# Walking the interface between a minibinder and a GNAT acetyltransferase

The starting design is a 75-residue helical minibinder that lays its first and third helices against a GNAT family N-acetyltransferase from the Terrabacteria group. Every structure and binding outcome here is computed, and none has been measured.

Target sequence: MELVVKPFGDLTPWELYELLRLRVDVFVVEQNCPYPELDGRDPEALHVFLREGDRVLACLRVLPPGTAFPEAALGRVVTRDRGRGLGRRILDAGIQAARERLGAEALTIEAQTYAKGFYEAAGFRQVSQEFLEDGIPHILMRLELGAVPHKEADLCGM

Starting binder: SELERLERELAEEYEDLMDDLFPAAKAGDEEAREFEERVDRAIEKAGGNERWKEFFKELKKEFQVRRAAAKAAAQ

Predicted structure:
């Protein structure tokens, strides 16, 4: 299983197709969320995914600070194979990529409310009241990463 | 510690339930009941951990909404 972190412009057509197929299969088909899954923001995003060969098993995207929110924004968290812990794995990889590749000091997520516990276990905190997006309950959650990412510990020769 | 172990187990079960929620809501009555029983057992396992009990209760509420919608669409 391979972790891949690429800006949109570095994705091959096959990588892009497989990422989008997974997102549509889960959000639109499985969850019945018939909203515009392709919202025009993928070109701005850092794409983070786990794969086996050409098959994408889990993915998310990270928007840079100042695009959707003042903080970096993490979204489209989705997995294919259930019961393998891929959700936590891809989330942790996305958090790390935001720190290392984007220098993010914080992350914001628009999370479906039912998934609150998943994000709280990773250190996110709810920062808004519940709201509906396309009829589905959501909350904003935020994770503070601090002013100095993990790389500072390496620079100090810890 | 035993407390840290329980919380890891609760977090793992929570993720598994999240993954299964939407398929279970669309499934037959037996699978839907089995899913709800899994959630109830997780609530019981959380015991006095009110934070984790609330997370599982919220997940159960979403399941019930999705189950009702799936049954209405099938009629």

Binder helix 1 crosses target Y114 and F118 and reaches the regions around target R82, G87 and E30. Helix 3 also meets target Y114, along with the helix carrying K116, E120 and A121. Each mutant is built from and compared with the parent sequence, meaning the best design so far.

## Around target Y114 and F118

The first mutant is Y14R+E58D. Binder Y14 rests on target G117 and F118 and hydrogen-bonds to the backbone of Y114 and G117, while binder E58 sits near the like-charged target E130. The pair is predicted to strongly disfavor binding. No reliable pose emerges. Partly burying a charge at position 14 may be costly, but the two effects cannot be separated.

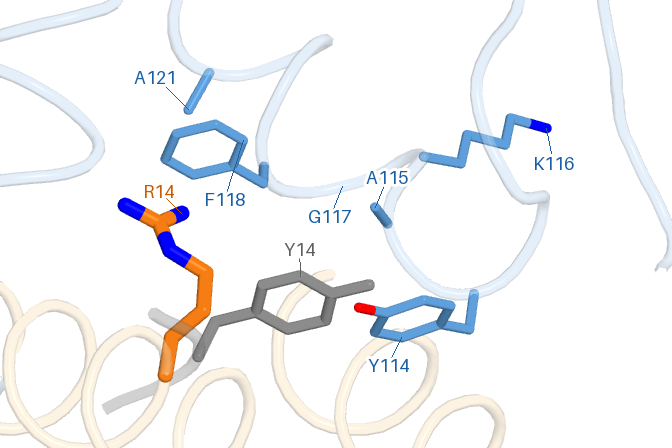
Y14R beside target Y114, G117 and F118, with the old side chain gray, the new one orange and target residues blue. The close-ups each come from a single predicted structure, whose polar contacts are dashed; only those that persist from model to model count as bonds in the text.

E62F replaces a helix 3 glutamate that leans on target Y114. It is expected to leave binding about as it is. The phenylalanine meets the same tyrosine, apparently trading one adequate contact for another, and the parent sequence is retained.

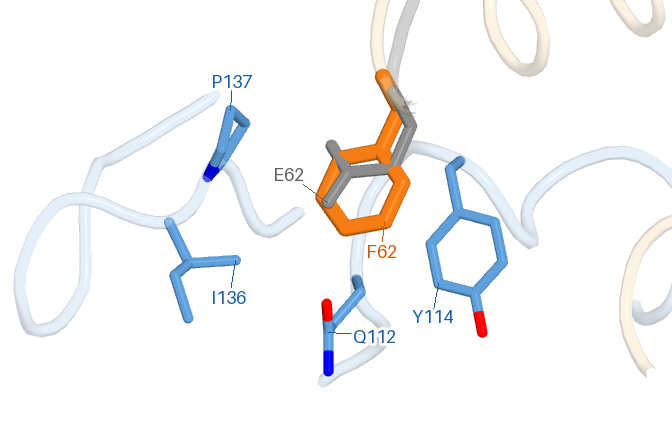
E62F with target Q112, Y114, I136 and P137.

F22L changes a helix 1 ring that lies against target E30, Q31 and Y114. Under this mutation, predicted affinity moves downward. Leucine finds no lasting contact, and binder P23, K26 and R66 each lose an interaction with target V29 to Q31. The ring's reach probably helps seat this end of the interface.

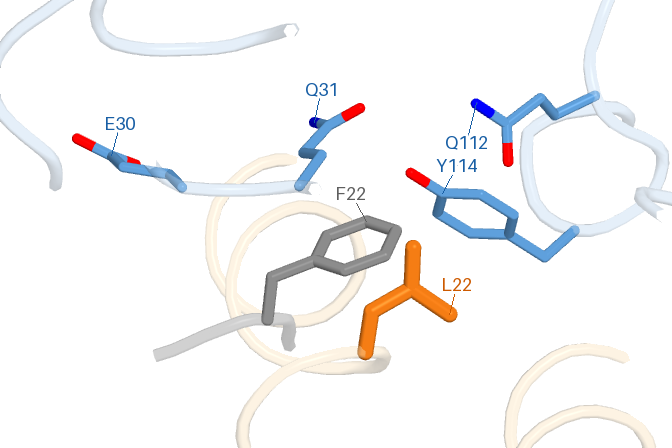
F22L with target E30, Q31 and Y114.

M18L+F22L repeats that change and also replaces binder M18, which nestles against target Y114, A115 and F118. There is reason to expect weaker binding. L18 keeps all three partners, but L22 reaches only target Q31, and binder E15 loses target G85 and G87. Since F22L is unfavorable alone, this says little about M18L.

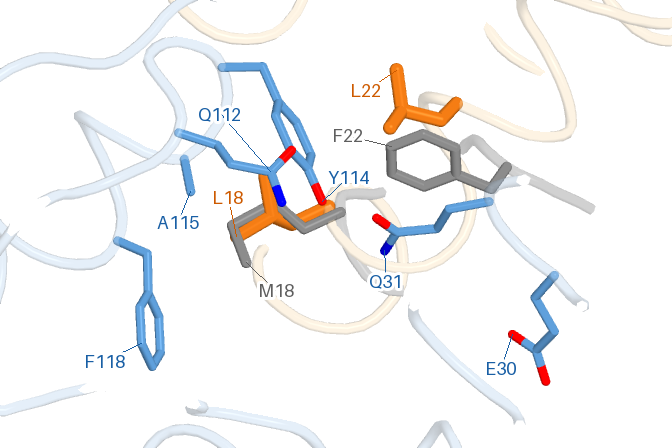
M18L+F22L with target E30, Q31, Y114, A115 and F118.

E62W puts tryptophan where the binder's glutamate touches target Y114. Its predicted effect is to weaken binding. W62 contacts target Y114 and P137, while binder L21 loses Y114. The bulkier ring may disturb neighboring packing in a way phenylalanine does not.

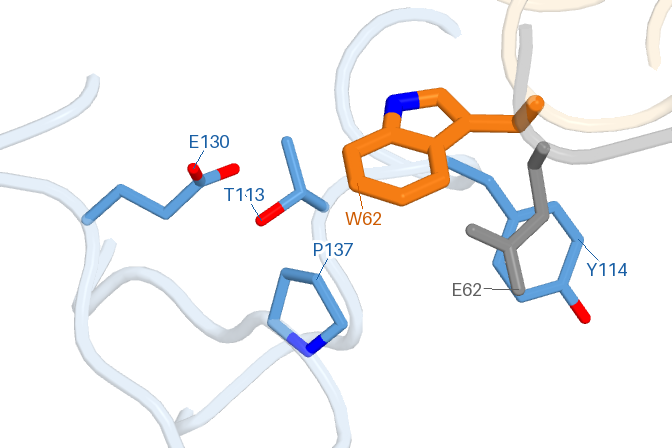
E62W with target T113, Y114, E130 and P137.

## From target E120 across to G87

R51Y changes the helix 3 arginine that forms a salt bridge with target E120. In the modelled complex, this mutant binds far less favorably than the parent sequence. Its placement is uncertain, but tyrosine cannot supply a positive charge, which suggests that the charge pair matters.

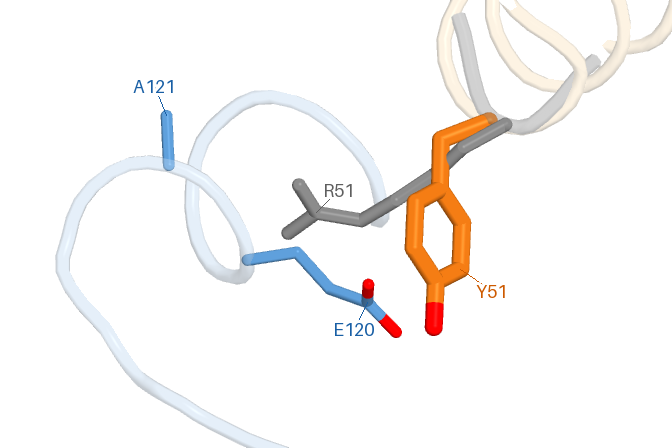
R51Y laid onto the parent's pose, with target E120 and A121.

M18V shortens the binder side chain that spans target Y114, A115 and F118. This interface mutation is predicted to disfavor binding. Valine reaches only Y114, and binder E15 loses target G85 and G87, although binder L59 gains Y114. A short, beta-branched residue probably underfills the site, and it is also less suited to a helix.

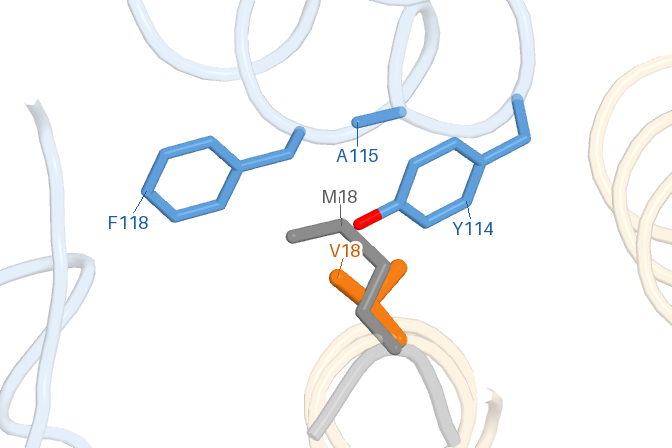
M18V with target Y114, A115 and F118.

E15R+F22R places two arginines on helix 1. Binder E15 touches target G85, G87 and F118 and hydrogen-bonds to the backbone of G87 and R88, while F22 covers target E30, Q31 and Y114. The pair is expected to weaken binding greatly, and no dependable pose results. Target G87 and R88 lie near the start of a helix, where exposed backbone NH groups generally welcome a carboxylate. Arginine plausibly suits that site poorly, though losing F22 could also contribute.

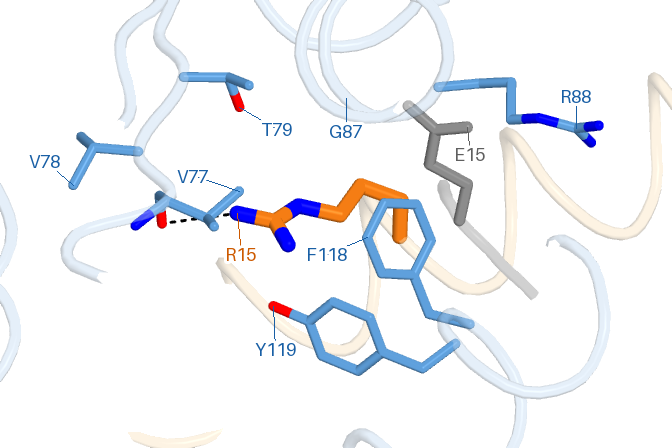
E15R with target T79, G87, R88 and F118.

W52Y+E62I alters two helix 3 contacts, W52 with target A121 and E62 with target Y114. Computed affinity drops sharply. The binder cannot be placed with confidence, so contacts do not reveal which mutation is responsible.

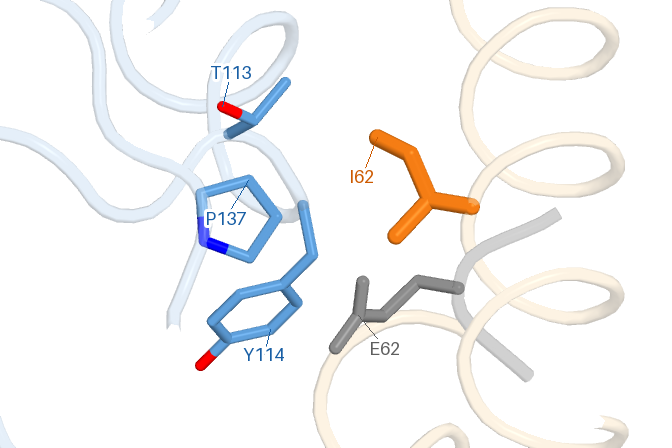
E62I with target T113, Y114 and P137.

## The target's R82 loop and K116 to E120 surface

D20W replaces a helix 1 aspartate that only grazes target R82. There is reason to expect stronger binding, and this mutant becomes the parent sequence. W20 lies against R82, and binder L59 gains contact with target Y114. A broad indole ring can accommodate both the aliphatic stem and the flat charged group of arginine, which may explain the gain.

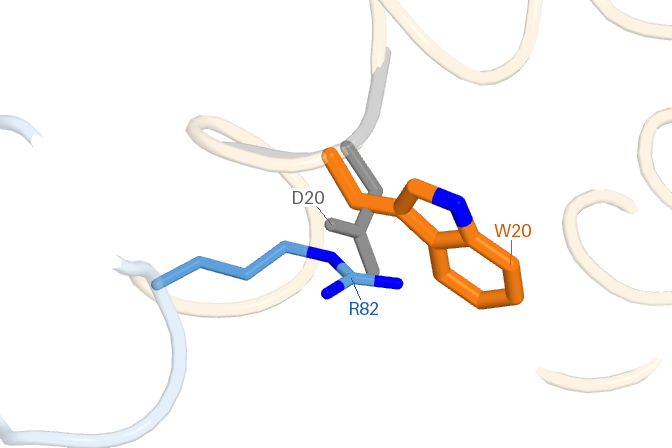
D20W with target R82.

W20E+F55Y exchanges that tryptophan on target R82 for glutamate and adds a hydroxyl to binder F55, which covers target K116, G117 and E120. The predicted effect is to leave binding about the same, so neither mutation is kept. E20 still touches R82, and Y55 hydrogen-bonds to E120 but loses K116. Binder E15 loses target G85 and G87. Gains and losses may be cancelling.

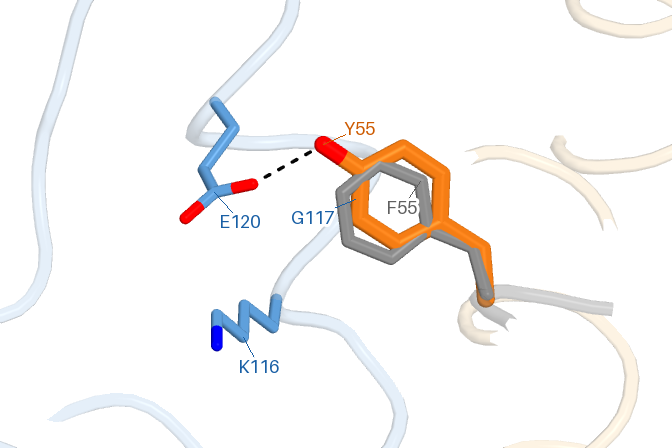
F55Y with target K116, G117 and E120.

E15K+L59R changes the glutamate bonded to the backbone of target G87 and R88 and the leucine touching target Y114. As modelled, this mutant binds much less favorably than the parent sequence. There is no trustworthy pose to inspect. Lysine's side chain cannot accept those hydrogen bonds, and arginine brings charge to a packing site, so either could be responsible.

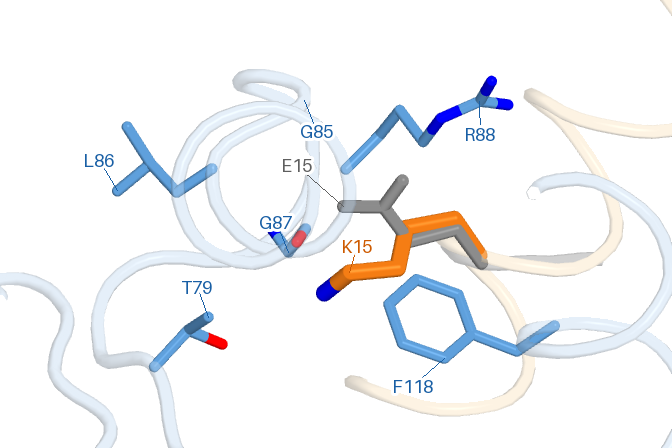
E15K laid onto the parent's pose, with target G85, G87, R88 and F118.

F55Y+E58N alters the ring over target K116, G117 and E120, together with binder E58, which has no persistent contact in this parent. The pair is predicted to favor binding, and both mutations join D20W in the parent sequence. Y55 hydrogen-bonds to E120, and N58 brushes target T113, Y114 and K116. Binder E54 gains a salt bridge to target K116 and binder R66 meets target I136, though E15 again loses G85 and G87. The new polar contacts and reduced negative charge may both help, but neither mutation is tested alone.

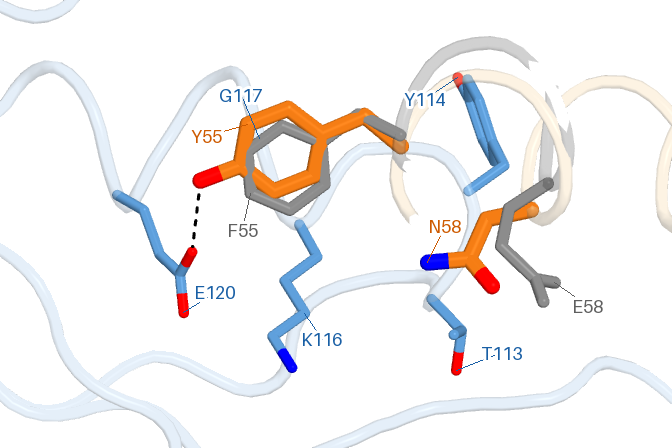
F55Y+E58N with target T113, Y114, K116, G117 and E120.

## Facing target G117 and F118

Y14A removes the binder ring that lies on target G117 and F118 and hydrogen-bonds to their backbone and that of Y114. It is expected to leave binding roughly unchanged, and the parent keeps Y14. Alanine makes no steady contact, binder Y55 loses target E120, and binder R66 loses target I136. Meanwhile, binder E15, D16 and D19 gain polar interactions with target R88, R82 and T79, respectively, which may compensate.

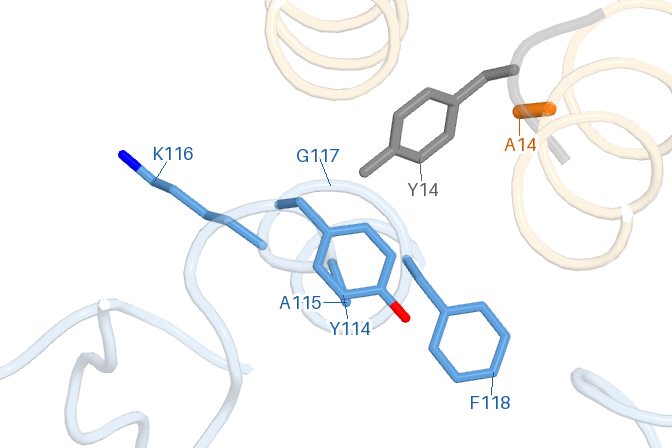
Y14A with target Y114, G117 and F118.

Y14F+A73L removes only the hydroxyl from that tyrosine and enlarges binder A73, a helix 3 residue with no stable target contact. Predicted affinity moves upward, and both mutations are carried forward. F14 sits against target A115, G117 and F118, while L73 just reaches target N32. Binder E15 regains target G85 and G87, although the binder's E54 salt bridge and R66 contact with target I136 disappear. Helix 1 may settle better without the hydroxyl, but a contribution from L73 cannot be excluded.

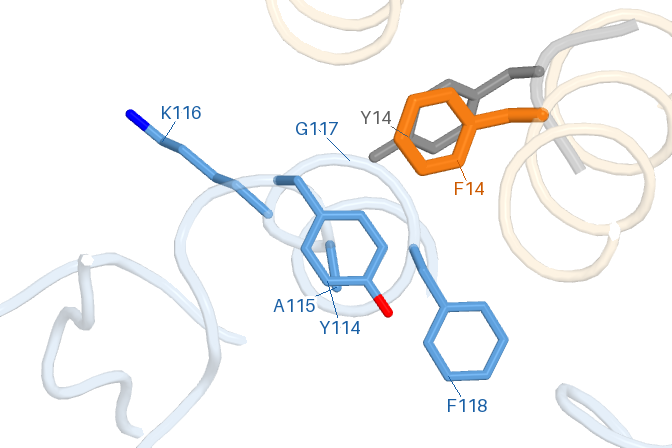
Y14F with target A115, G117 and F118.

## Contacts with target R82 and Y114

W20D+E62F changes the binder's tryptophan on target R82 and its glutamate on target Y114. There is reason to expect much weaker binding. D20 forms a salt bridge with R82, and F62 touches target Y114 and I136. However, binder D16 loses the salt bridge to R82 and the hydrogen bond to target G83's backbone that it makes in the parent. Binder R38 also ceases to approach the like-charged R82. The earlier neutral result for E62F points toward W20D as the cause, although the background now differs.

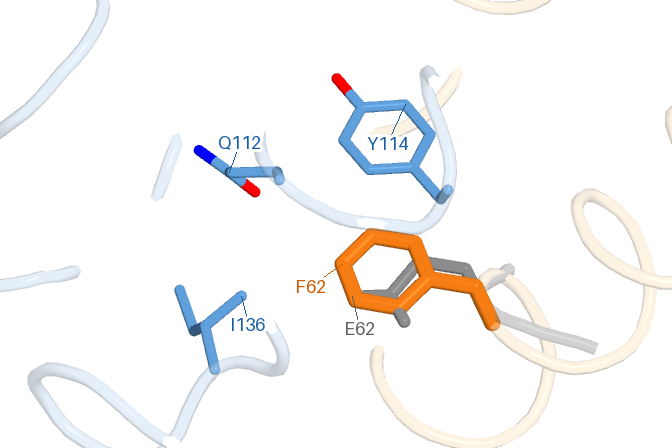
E62F with target Q112, Y114 and I136.

W20E changes only the tryptophan lying against target R82. Its computed effect is to weaken binding. E20 still touches R82, but binder D16 again loses both interactions, and separating binder R38 from R82 apparently does not make up for it. Tryptophan may help hold the target arginine where D16 can engage it.

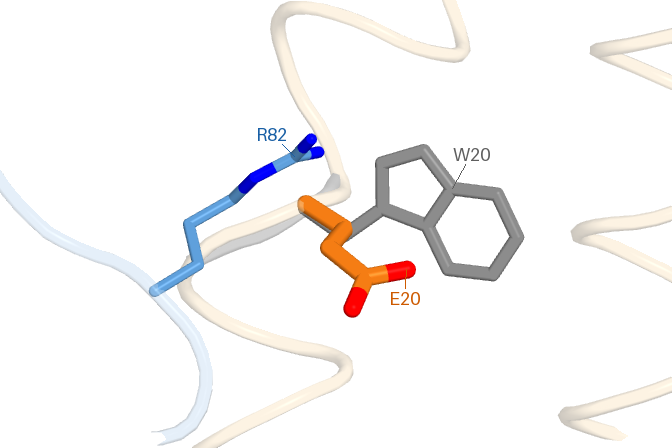
W20E with target R82.

## The whole interface

The best design carries Y14F+D20W+F55Y+E58N+A73L. It is predicted to bind far better than the starting design, with a confidently modelled interface.

Final binder: SELERLERELAEEFEDLMDWLFPAAKAGDEEAREFEERVDRAIEKAGGNERWKEYFKNLKKEFQVRRAAAKALAQ

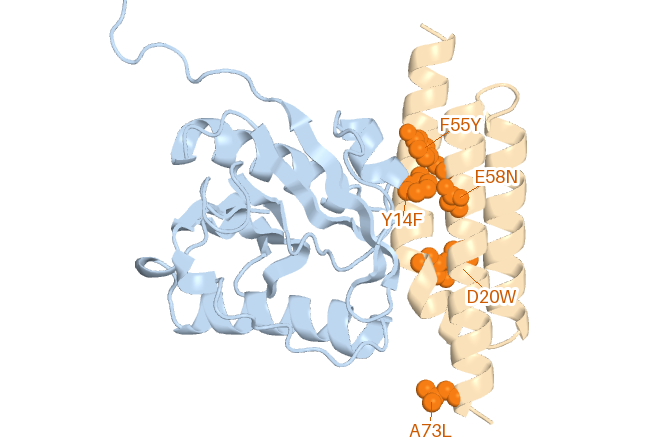
The final complex, with the target pale blue, the binder pale orange and side chains that differ from the start as orange spheres.

On binder helix 1, the predictions favor a long nonpolar side chain at 18 and an aromatic ring at 22, covering target Y114, F118 and the E30 region. They favor glutamate at 15, facing the backbone of target G87 and R88, and tryptophan at 20 against target R82, with D16 supplying the salt bridge. Position 14 tolerates alanine, although the best design has phenylalanine, introduced together with L73.

On helix 3, the predictions favor arginine at 51 beside target E120, and a hydrogen-bonding tyrosine at 55 combined with neutral N58. W52 and L59 provide nonpolar packing, while position 62 shows no gain from an aromatic ring.

The predictions argue against valine at 18, leucine at 22, acids at 20, tyrosine at 51 and tryptophan at 62. Positive charges at 14, 15, 22 and 59 also look risky, though that evidence comes only from double mutants.